# Side-chain swaps in a nanobody against YoeB

The target was the putative mRNA interferase YoeB from Bacteroidota.

Target sequence: MGRYSVTVTDKAKKDLSYLHKSGGKSLLKRIERIFEELGENPYSGIGKPEQLKNNLAGLWSRRIDKKHRLVYQIIEQTVTVVVIAARGHYDDK

Starting nanobody, numbered sequentially: EVQLVESGGGLVQPGGSLRLSCAASGFTFTINSPIGWVRRAPGKGEELVARLSILLDVTSYADSVKGRFTISADISKNTAYLQMNSLRVEDTAVYYCARLSLSRDSGSDVIDYWGQGTLVTVSS

Co-folded model of the target and the binder:
């Protein structure tokens, strides 16, 4: 199977809902584009996909906007992407 | 093998209501793809009347139907719905259920798959 299953944690869903409320329709479409890409090929796409260096276990990120990143884990054993969070460090407070 | 099958169309008087259903087979409705309802009226092009983002549980509607139509889905039944209230003669059209994606170049909604349609006629 060449396509990935994409799941979201409760935290990620809350983060994305918050971002949608503040970002409107254009942000919704960018988030949808990223999720489409995660299901097709999680290693490439918009938002500069990159592995995070200072976290445990090779997590990945993509930029959603100037202040926010989507954080996710790619699990090749089950061909699954788990989206963990959608807020960056700059989004605190 | 991918199919979207619409049902629930028919003849209804102005002010009436109909509920359209869309059963998907050969794939499942997933958080990765929005669901849409598109209508095609005589002499007019296609109009996306309702859109549902499953990921965010966000709906949007064309101005022509806002406040009167409601899109929903039951993921466990792999089925989408369009509740149409306060129907008007100008709502007469063939209604199609669609799986949507986004154009990489423009970011506009693109119809990935759509069904055969169900005719809704609003007439006295």
């Amino acid at each position: 199977m060449g396509r990935y299953s994409v799941t979201v944690t409760d935290k990620a869903k809350k983060d994305l809902s918050y971002l949608h409320k503040s970002g409107g329709k254009s942000l919704l479409k960018r988030i949808e584009r990223i999720f489409e890409e995660l299901g097709e090929n999680p290693y490439s796409g918009i938002g500069k996909p990159e592995q995070l260096k200072n976290n445990l276990a090779g997590l990945w990120s993509r930029r959603i906007d100037k202040k926010h990143r989507l954080v996710y884990q790619i699990i090749e054993q089950t061909v699954t992407v788990v989206v963990i969070a959608a807020r960056g460090h700059y989004d605190d407070k | 093998e991918v199919q979207l099958v619409e049902s629930g169309g028919g003849l209804v008087q102005p002010g009436g209501s109909l509920r359209l259903s869309c059963a998907a087979s050969g794939f499942t409705f997933t958080i990765n793809s929005p669901i849409g309802w598109v209508r095609r009226a005589p002499g007019k092009g296609e109009e996306l009347v309702a859109r549902l983002s499953i990921l965010l549980d966000v709906t949007s509607y064309a101005d022509s139907v806002k406040g009167r139509f409601t899109i929903s889905a039951d993921i466990s039944k792999n089925t989408a719905y369009l509740q149409m209230n306060s129907l008007r003669v100008e709502d007469t059209a063939v209604y199609y259920c669609a799986r949507l994606s986004l154009s990489r170049d423009s970011g506009s909604d693109v119809i990935d798959y759509w069904g055969q349609g169900t005719l809704v006629t609003v007439s006295s």

All structures and binding effects were predicted by computation, and none was tested experimentally.

## 1. Asn32→Phe

Asn32→Phe in CDR1 made the modelled interaction much weaker. The asparagine had rested against target Val6, whereas the mutant could not be placed reliably on YoeB. The aromatic ring may have been too bulky for this site, and the starting nanobody remained the working design.

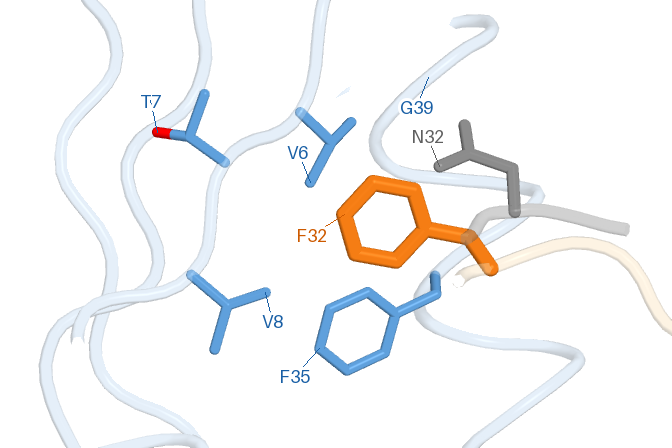
Asn32→Phe near target Val6 and Phe35, with the old side chain gray, the new one orange and target residues blue. Here and below, any dashes link polar atoms that lie close in one sampled model; only those that persist from model to model count as bonds in the text.

## 2. Asn32→Gly

With Asn32→Gly, predicted binding was essentially unchanged. Glycine gave up the Val6 contact and only grazed target Glu32, Phe35 and Glu36. Binder Leu55 gained packing against target Leu16, and binder Ser101 a hydrogen bond to target Glu36, which may have compensated. The swap was not kept.

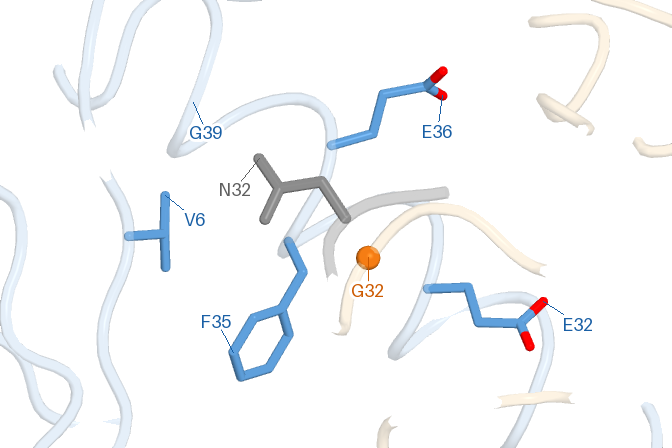
Asn32→Gly beside target Val6, Glu32, Phe35 and Glu36.

## 3. Leu55→Asp

The CDR2 swap Leu55→Asp sharply weakened the modelled interaction and was discarded. Leucine had packed against target Phe35, but the mutant had no dependable binding orientation. A short, charged side chain was probably a poor partner for that nonpolar ring.

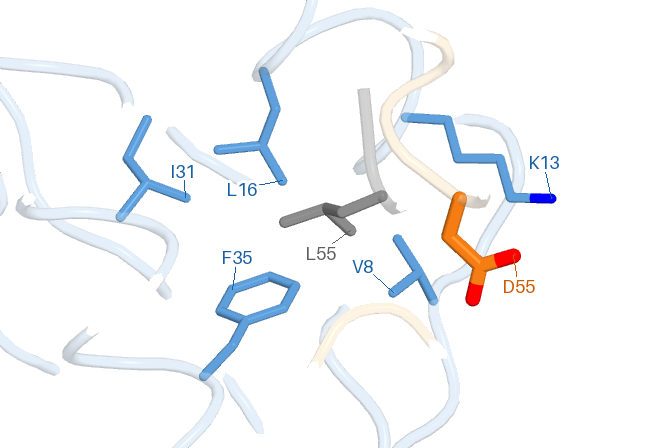
Leu55→Asp among target Val8, Leu16, Ile31 and Phe35.

## 4. Ser108→Gly

Ser108→Gly in CDR3 left the modelled interaction about as strong as before. Serine had only brushed target Lys29, and glycine made no persistent contact, suggesting that the hydroxyl contributed little. The working design kept serine.

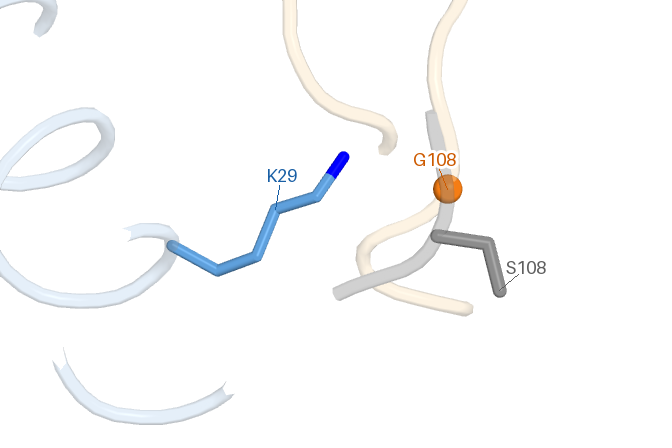
Ser108→Gly next to target Lys29.

## 5. Val58→Tyr

Predicted binding weakened with Val58→Tyr in CDR2, so valine stayed. It had lain against target His20, and the mutant gave no trustworthy complex. This spot on the target helix may accommodate a compact side chain more readily than a large ring.

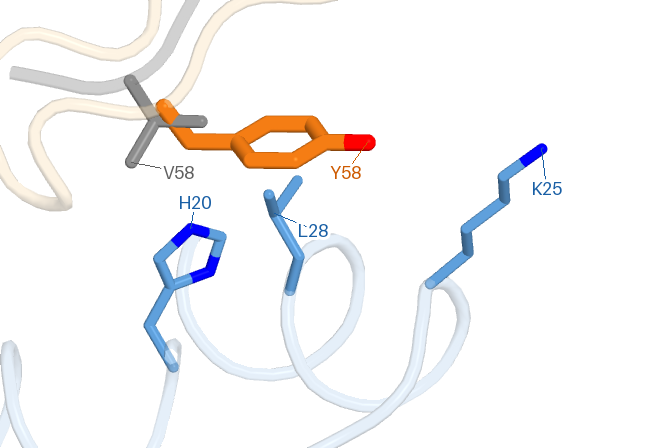
Val58→Tyr with target His20, Lys25 and Leu28.

## 6. Leu56→Thr

Leu56→Thr in CDR2 produced a far weaker modelled interaction and was dropped. Leucine had spanned target Leu16, His20 and Leu28, while the mutant's placement was uncertain. The shorter, more polar threonine probably could not cover this largely hydrophobic patch.

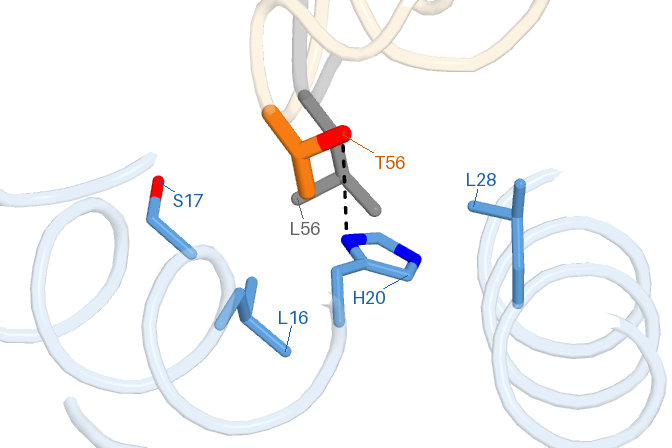
Leu56→Thr facing target Leu16, His20 and Leu28.

## 7. Leu102→Val

Leu102→Val in CDR3 strengthened the modelled interaction and entered the working design. Valine retained packing against target Lys29 and Arg33 and the backbone hydrogen bond to Arg33. It lost contact with target Glu32 but added a backbone hydrogen bond to Glu36.

Nearby, binder Ser101 also hydrogen-bonded to Glu36, and binder Arg104 reached target Ile46. The smaller side chain may have let the loop settle more snugly against the helix, outweighing a new like-charge approach between binder Asp112 and target Glu36.

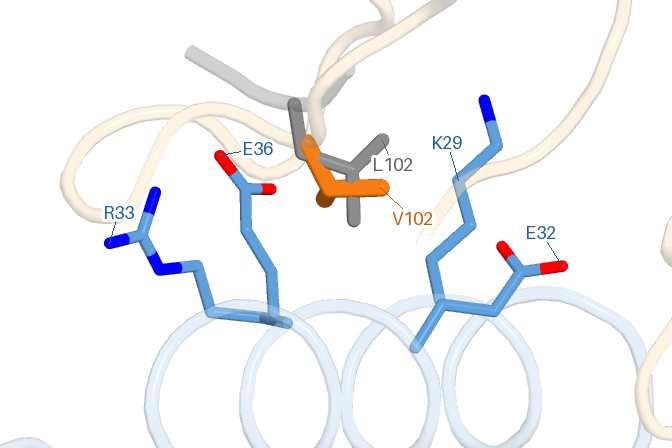
Leu102→Val alongside target Lys29, Glu32, Arg33 and Glu36.

## 8. Arg51→Phe

The modelled interaction became much weaker with Arg51→Phe in CDR2, and arginine was retained. It had formed a salt bridge with target Glu32, despite lying near the positive target Lys29. No reliable arrangement emerged for the mutant, suggesting that the salt bridge mattered more than any relief from repulsion.

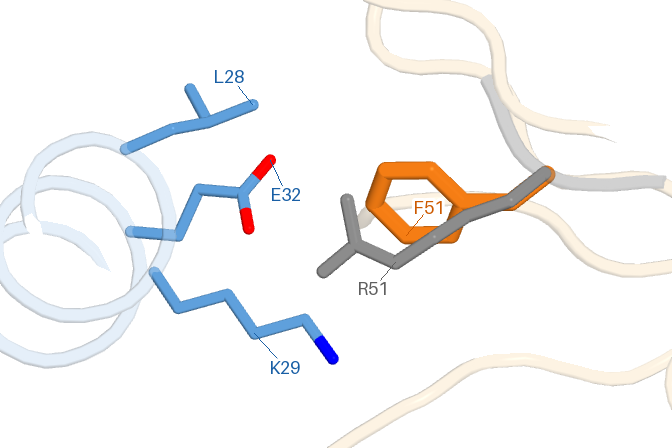
Arg51→Phe laid onto the earlier design's pose, with target Leu28, Lys29 and Glu32.

## 9. Arg104→Glu

Arg104→Glu, a charge reversal in CDR3, weakened predicted binding and was not adopted. Glutamate preserved the packing against target Arg33 and Ile46 but placed a negative charge near target Glu37. Repulsion between the carboxylates was a plausible cause.

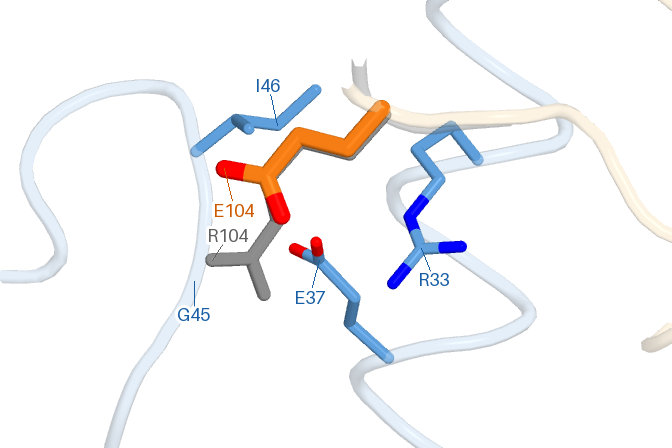
Arg104→Glu near target Arg33, Glu37 and Ile46.

## 10. Pro34→Lys

Pro34→Lys in CDR1 gave a stronger modelled interaction and was carried forward with Val102. Proline had scarcely reached target Glu32, whereas lysine lay against it and formed a salt bridge with target Glu36. A long, positive side chain appeared to suit this acidic face of the helix.

Binder Asn32 also shifted from target Val6 to Phe35, packing against it and hydrogen-bonding to its backbone. The gain came even though binder Leu56 lost contact with target Leu28 and binder Ser101 lost its bond to Glu36.

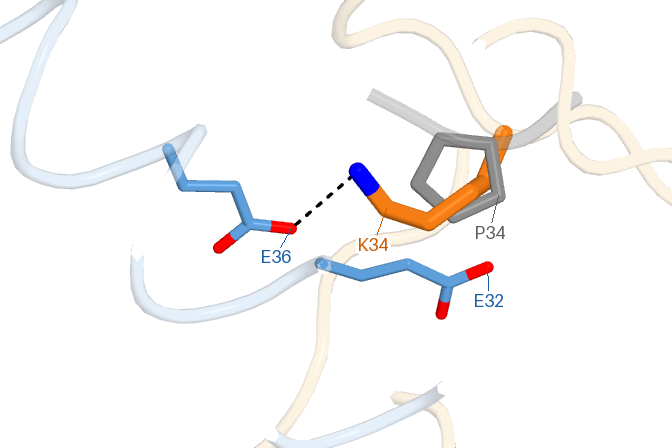
Pro34→Lys opposite target Glu32 and Glu36.

## 11. Ser108→Trp

Predicted binding was far weaker after Ser108→Trp in CDR3, which was rejected. Serine's glancing contact with target Lys29 gave way to no lasting contact, and binder Val102 lost its packing against the same lysine. Since glycine had been tolerated here, the bulky indole may have disturbed the loop.

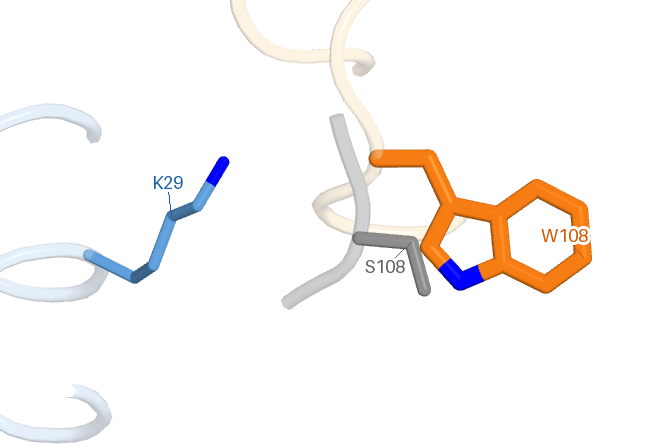
Ser108→Trp beside target Lys29.

## 12. Ser53→His

Ser53→His in CDR2 greatly weakened the modelled interaction, leaving the working design unchanged. Serine had hydrogen-bonded to target Glu32, and the mutant could not be positioned with confidence. The imidazole was probably too large to take the place of the small hydroxyl.

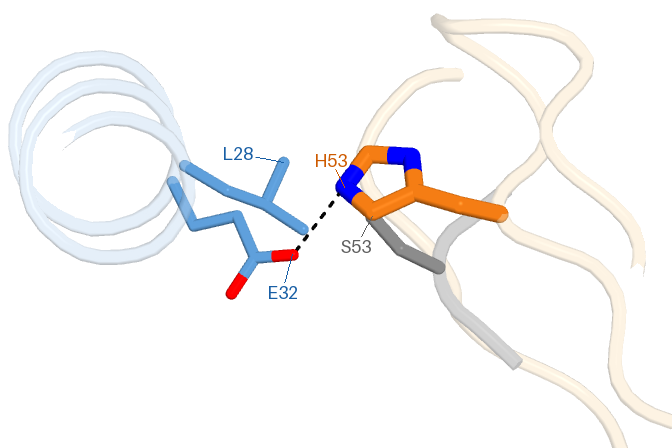
Ser53→His with target Leu28 and Glu32.

## 13. Leu55→Val

The Leu55→Val mutant in CDR2 was predicted to bind more weakly and was set aside. Valine still met target Phe35, but neighboring contacts rearranged. Binder Leu56 traded target His20 for Leu28 and Glu32, and binder Val58 lost target Leu28. Reaching Phe35 with a shorter side chain may have displaced the loop.

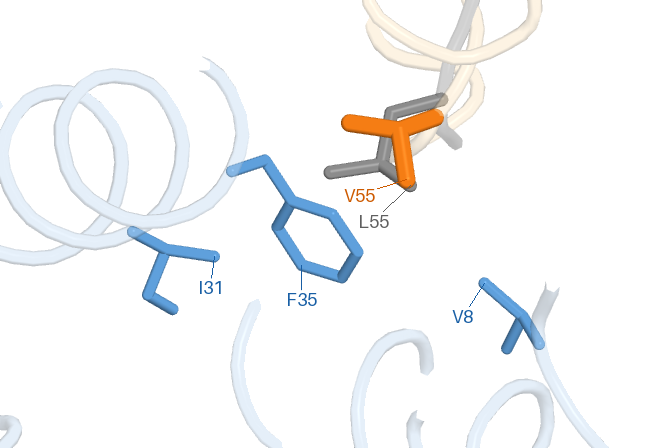
Leu55→Val among target Val8, Ile31 and Phe35.

## 14. Arg104→Leu

Arg104→Leu in CDR3 left the modelled interaction much weaker and was not kept. In this comparison, arginine packed against target Arg33 and Ile46 and formed a salt bridge with target Glu37, despite sharing Arg33's charge. Leucine merely skimmed Arg33 and Glu37, and binder Val102 lost its backbone hydrogen bond to target Glu36. Glutamate had kept the packing at a smaller cost, so reach and a polar tip probably mattered alongside charge.

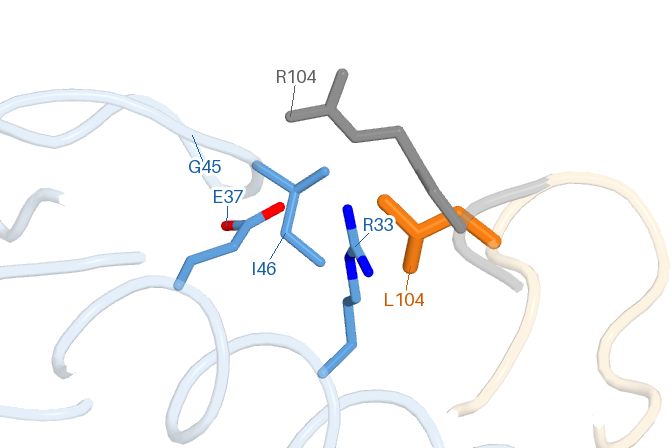
Arg104→Leu facing target Arg33, Glu37 and Ile46.

## 15. Gly107→Leu

The modelled interaction grew stronger with Gly107→Leu in CDR3, which joined the working design. Glycine had made only marginal contact with target Lys29, whereas leucine rested against target Arg30 and Arg33. It probably added nonpolar packing along the aliphatic stems of these charged residues.

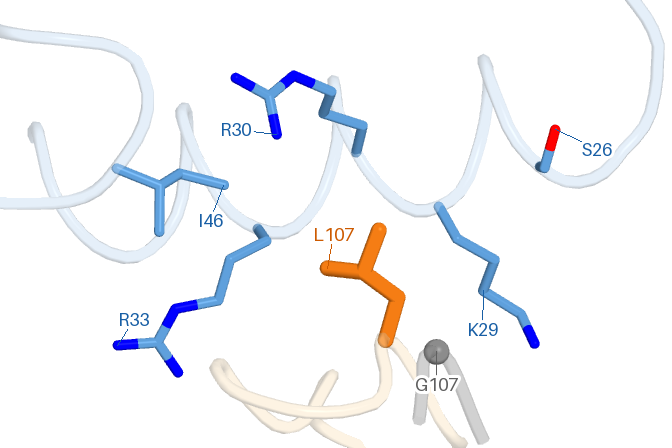
Gly107→Leu near target Lys29, Arg30 and Arg33.

## 16. Leu55→Ile

Leu55→Ile in CDR2 weakened predicted binding, and leucine stayed. Isoleucine maintained contact with target Phe35, and binder Lys34 gained packing against target Glu36. As with valine, however, binder Leu56 moved from target His20 to Leu28 and Glu32, and binder Val58 lost Leu28. Because isoleucine matches leucine in size, the shared pattern pointed to branching at the β-carbon as the likely problem.

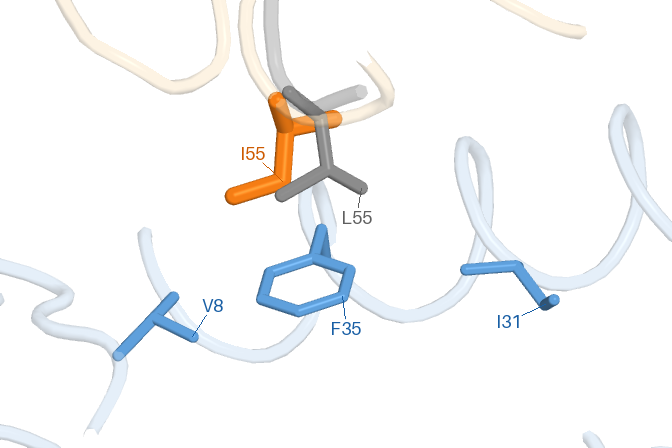
Leu55→Ile beside target Val8, Ile31 and Phe35.

## Final design and target preferences

The best design combined Pro34→Lys + Leu102→Val + Gly107→Leu. Its interface was predicted with confidence, and its modelled interaction was much stronger than that of the starting nanobody.

Final sequence: EVQLVESGGGLVQPGGSLRLSCAASGFTFTINSKIGWVRRAPGKGEELVARLSILLDVTSYADSVKGRFTISADISKNTAYLQMNSLRVEDTAVYYCARLSVSRDSLSDVIDYWGQGTLVTVSS

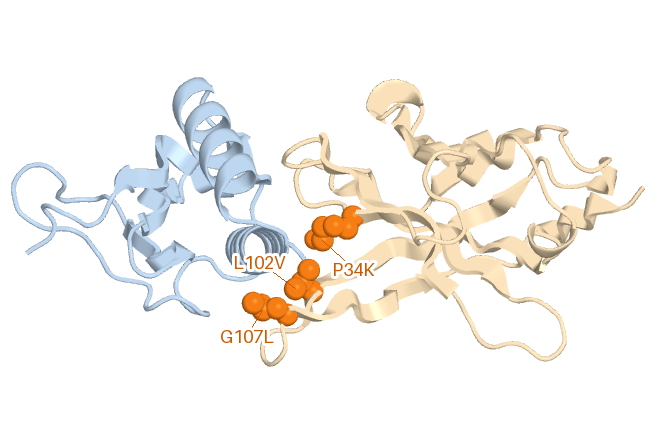
The final complex, with YoeB pale blue, the nanobody pale orange and the side chains of Pro34→Lys + Leu102→Val + Gly107→Leu as orange spheres.

The predictions favored a binder that complemented the charged helix spanning target Lys29 to Glu37. Positive side chains at binder positions 34 and 51 paired with target Glu36 and Glu32, respectively, supported by the small hydroxyl of binder Ser53, while binder Asp109 paired with target Lys29. In CDR3, compact Val102, nonpolar Leu107 and long Arg104 packed around target Arg33. On the more hydrophobic surface, the models preferred binder Leu55 against target Phe35, Leu56 against target Leu16 and His20, and Val58 against target His20 and Leu28.

The predictions disfavored the aromatic rings tried at binder positions 32, 51, 53, 58 and 108, negative charge or β-branching at 55, a short polar residue at 56, and glutamate or leucine in place of Arg104.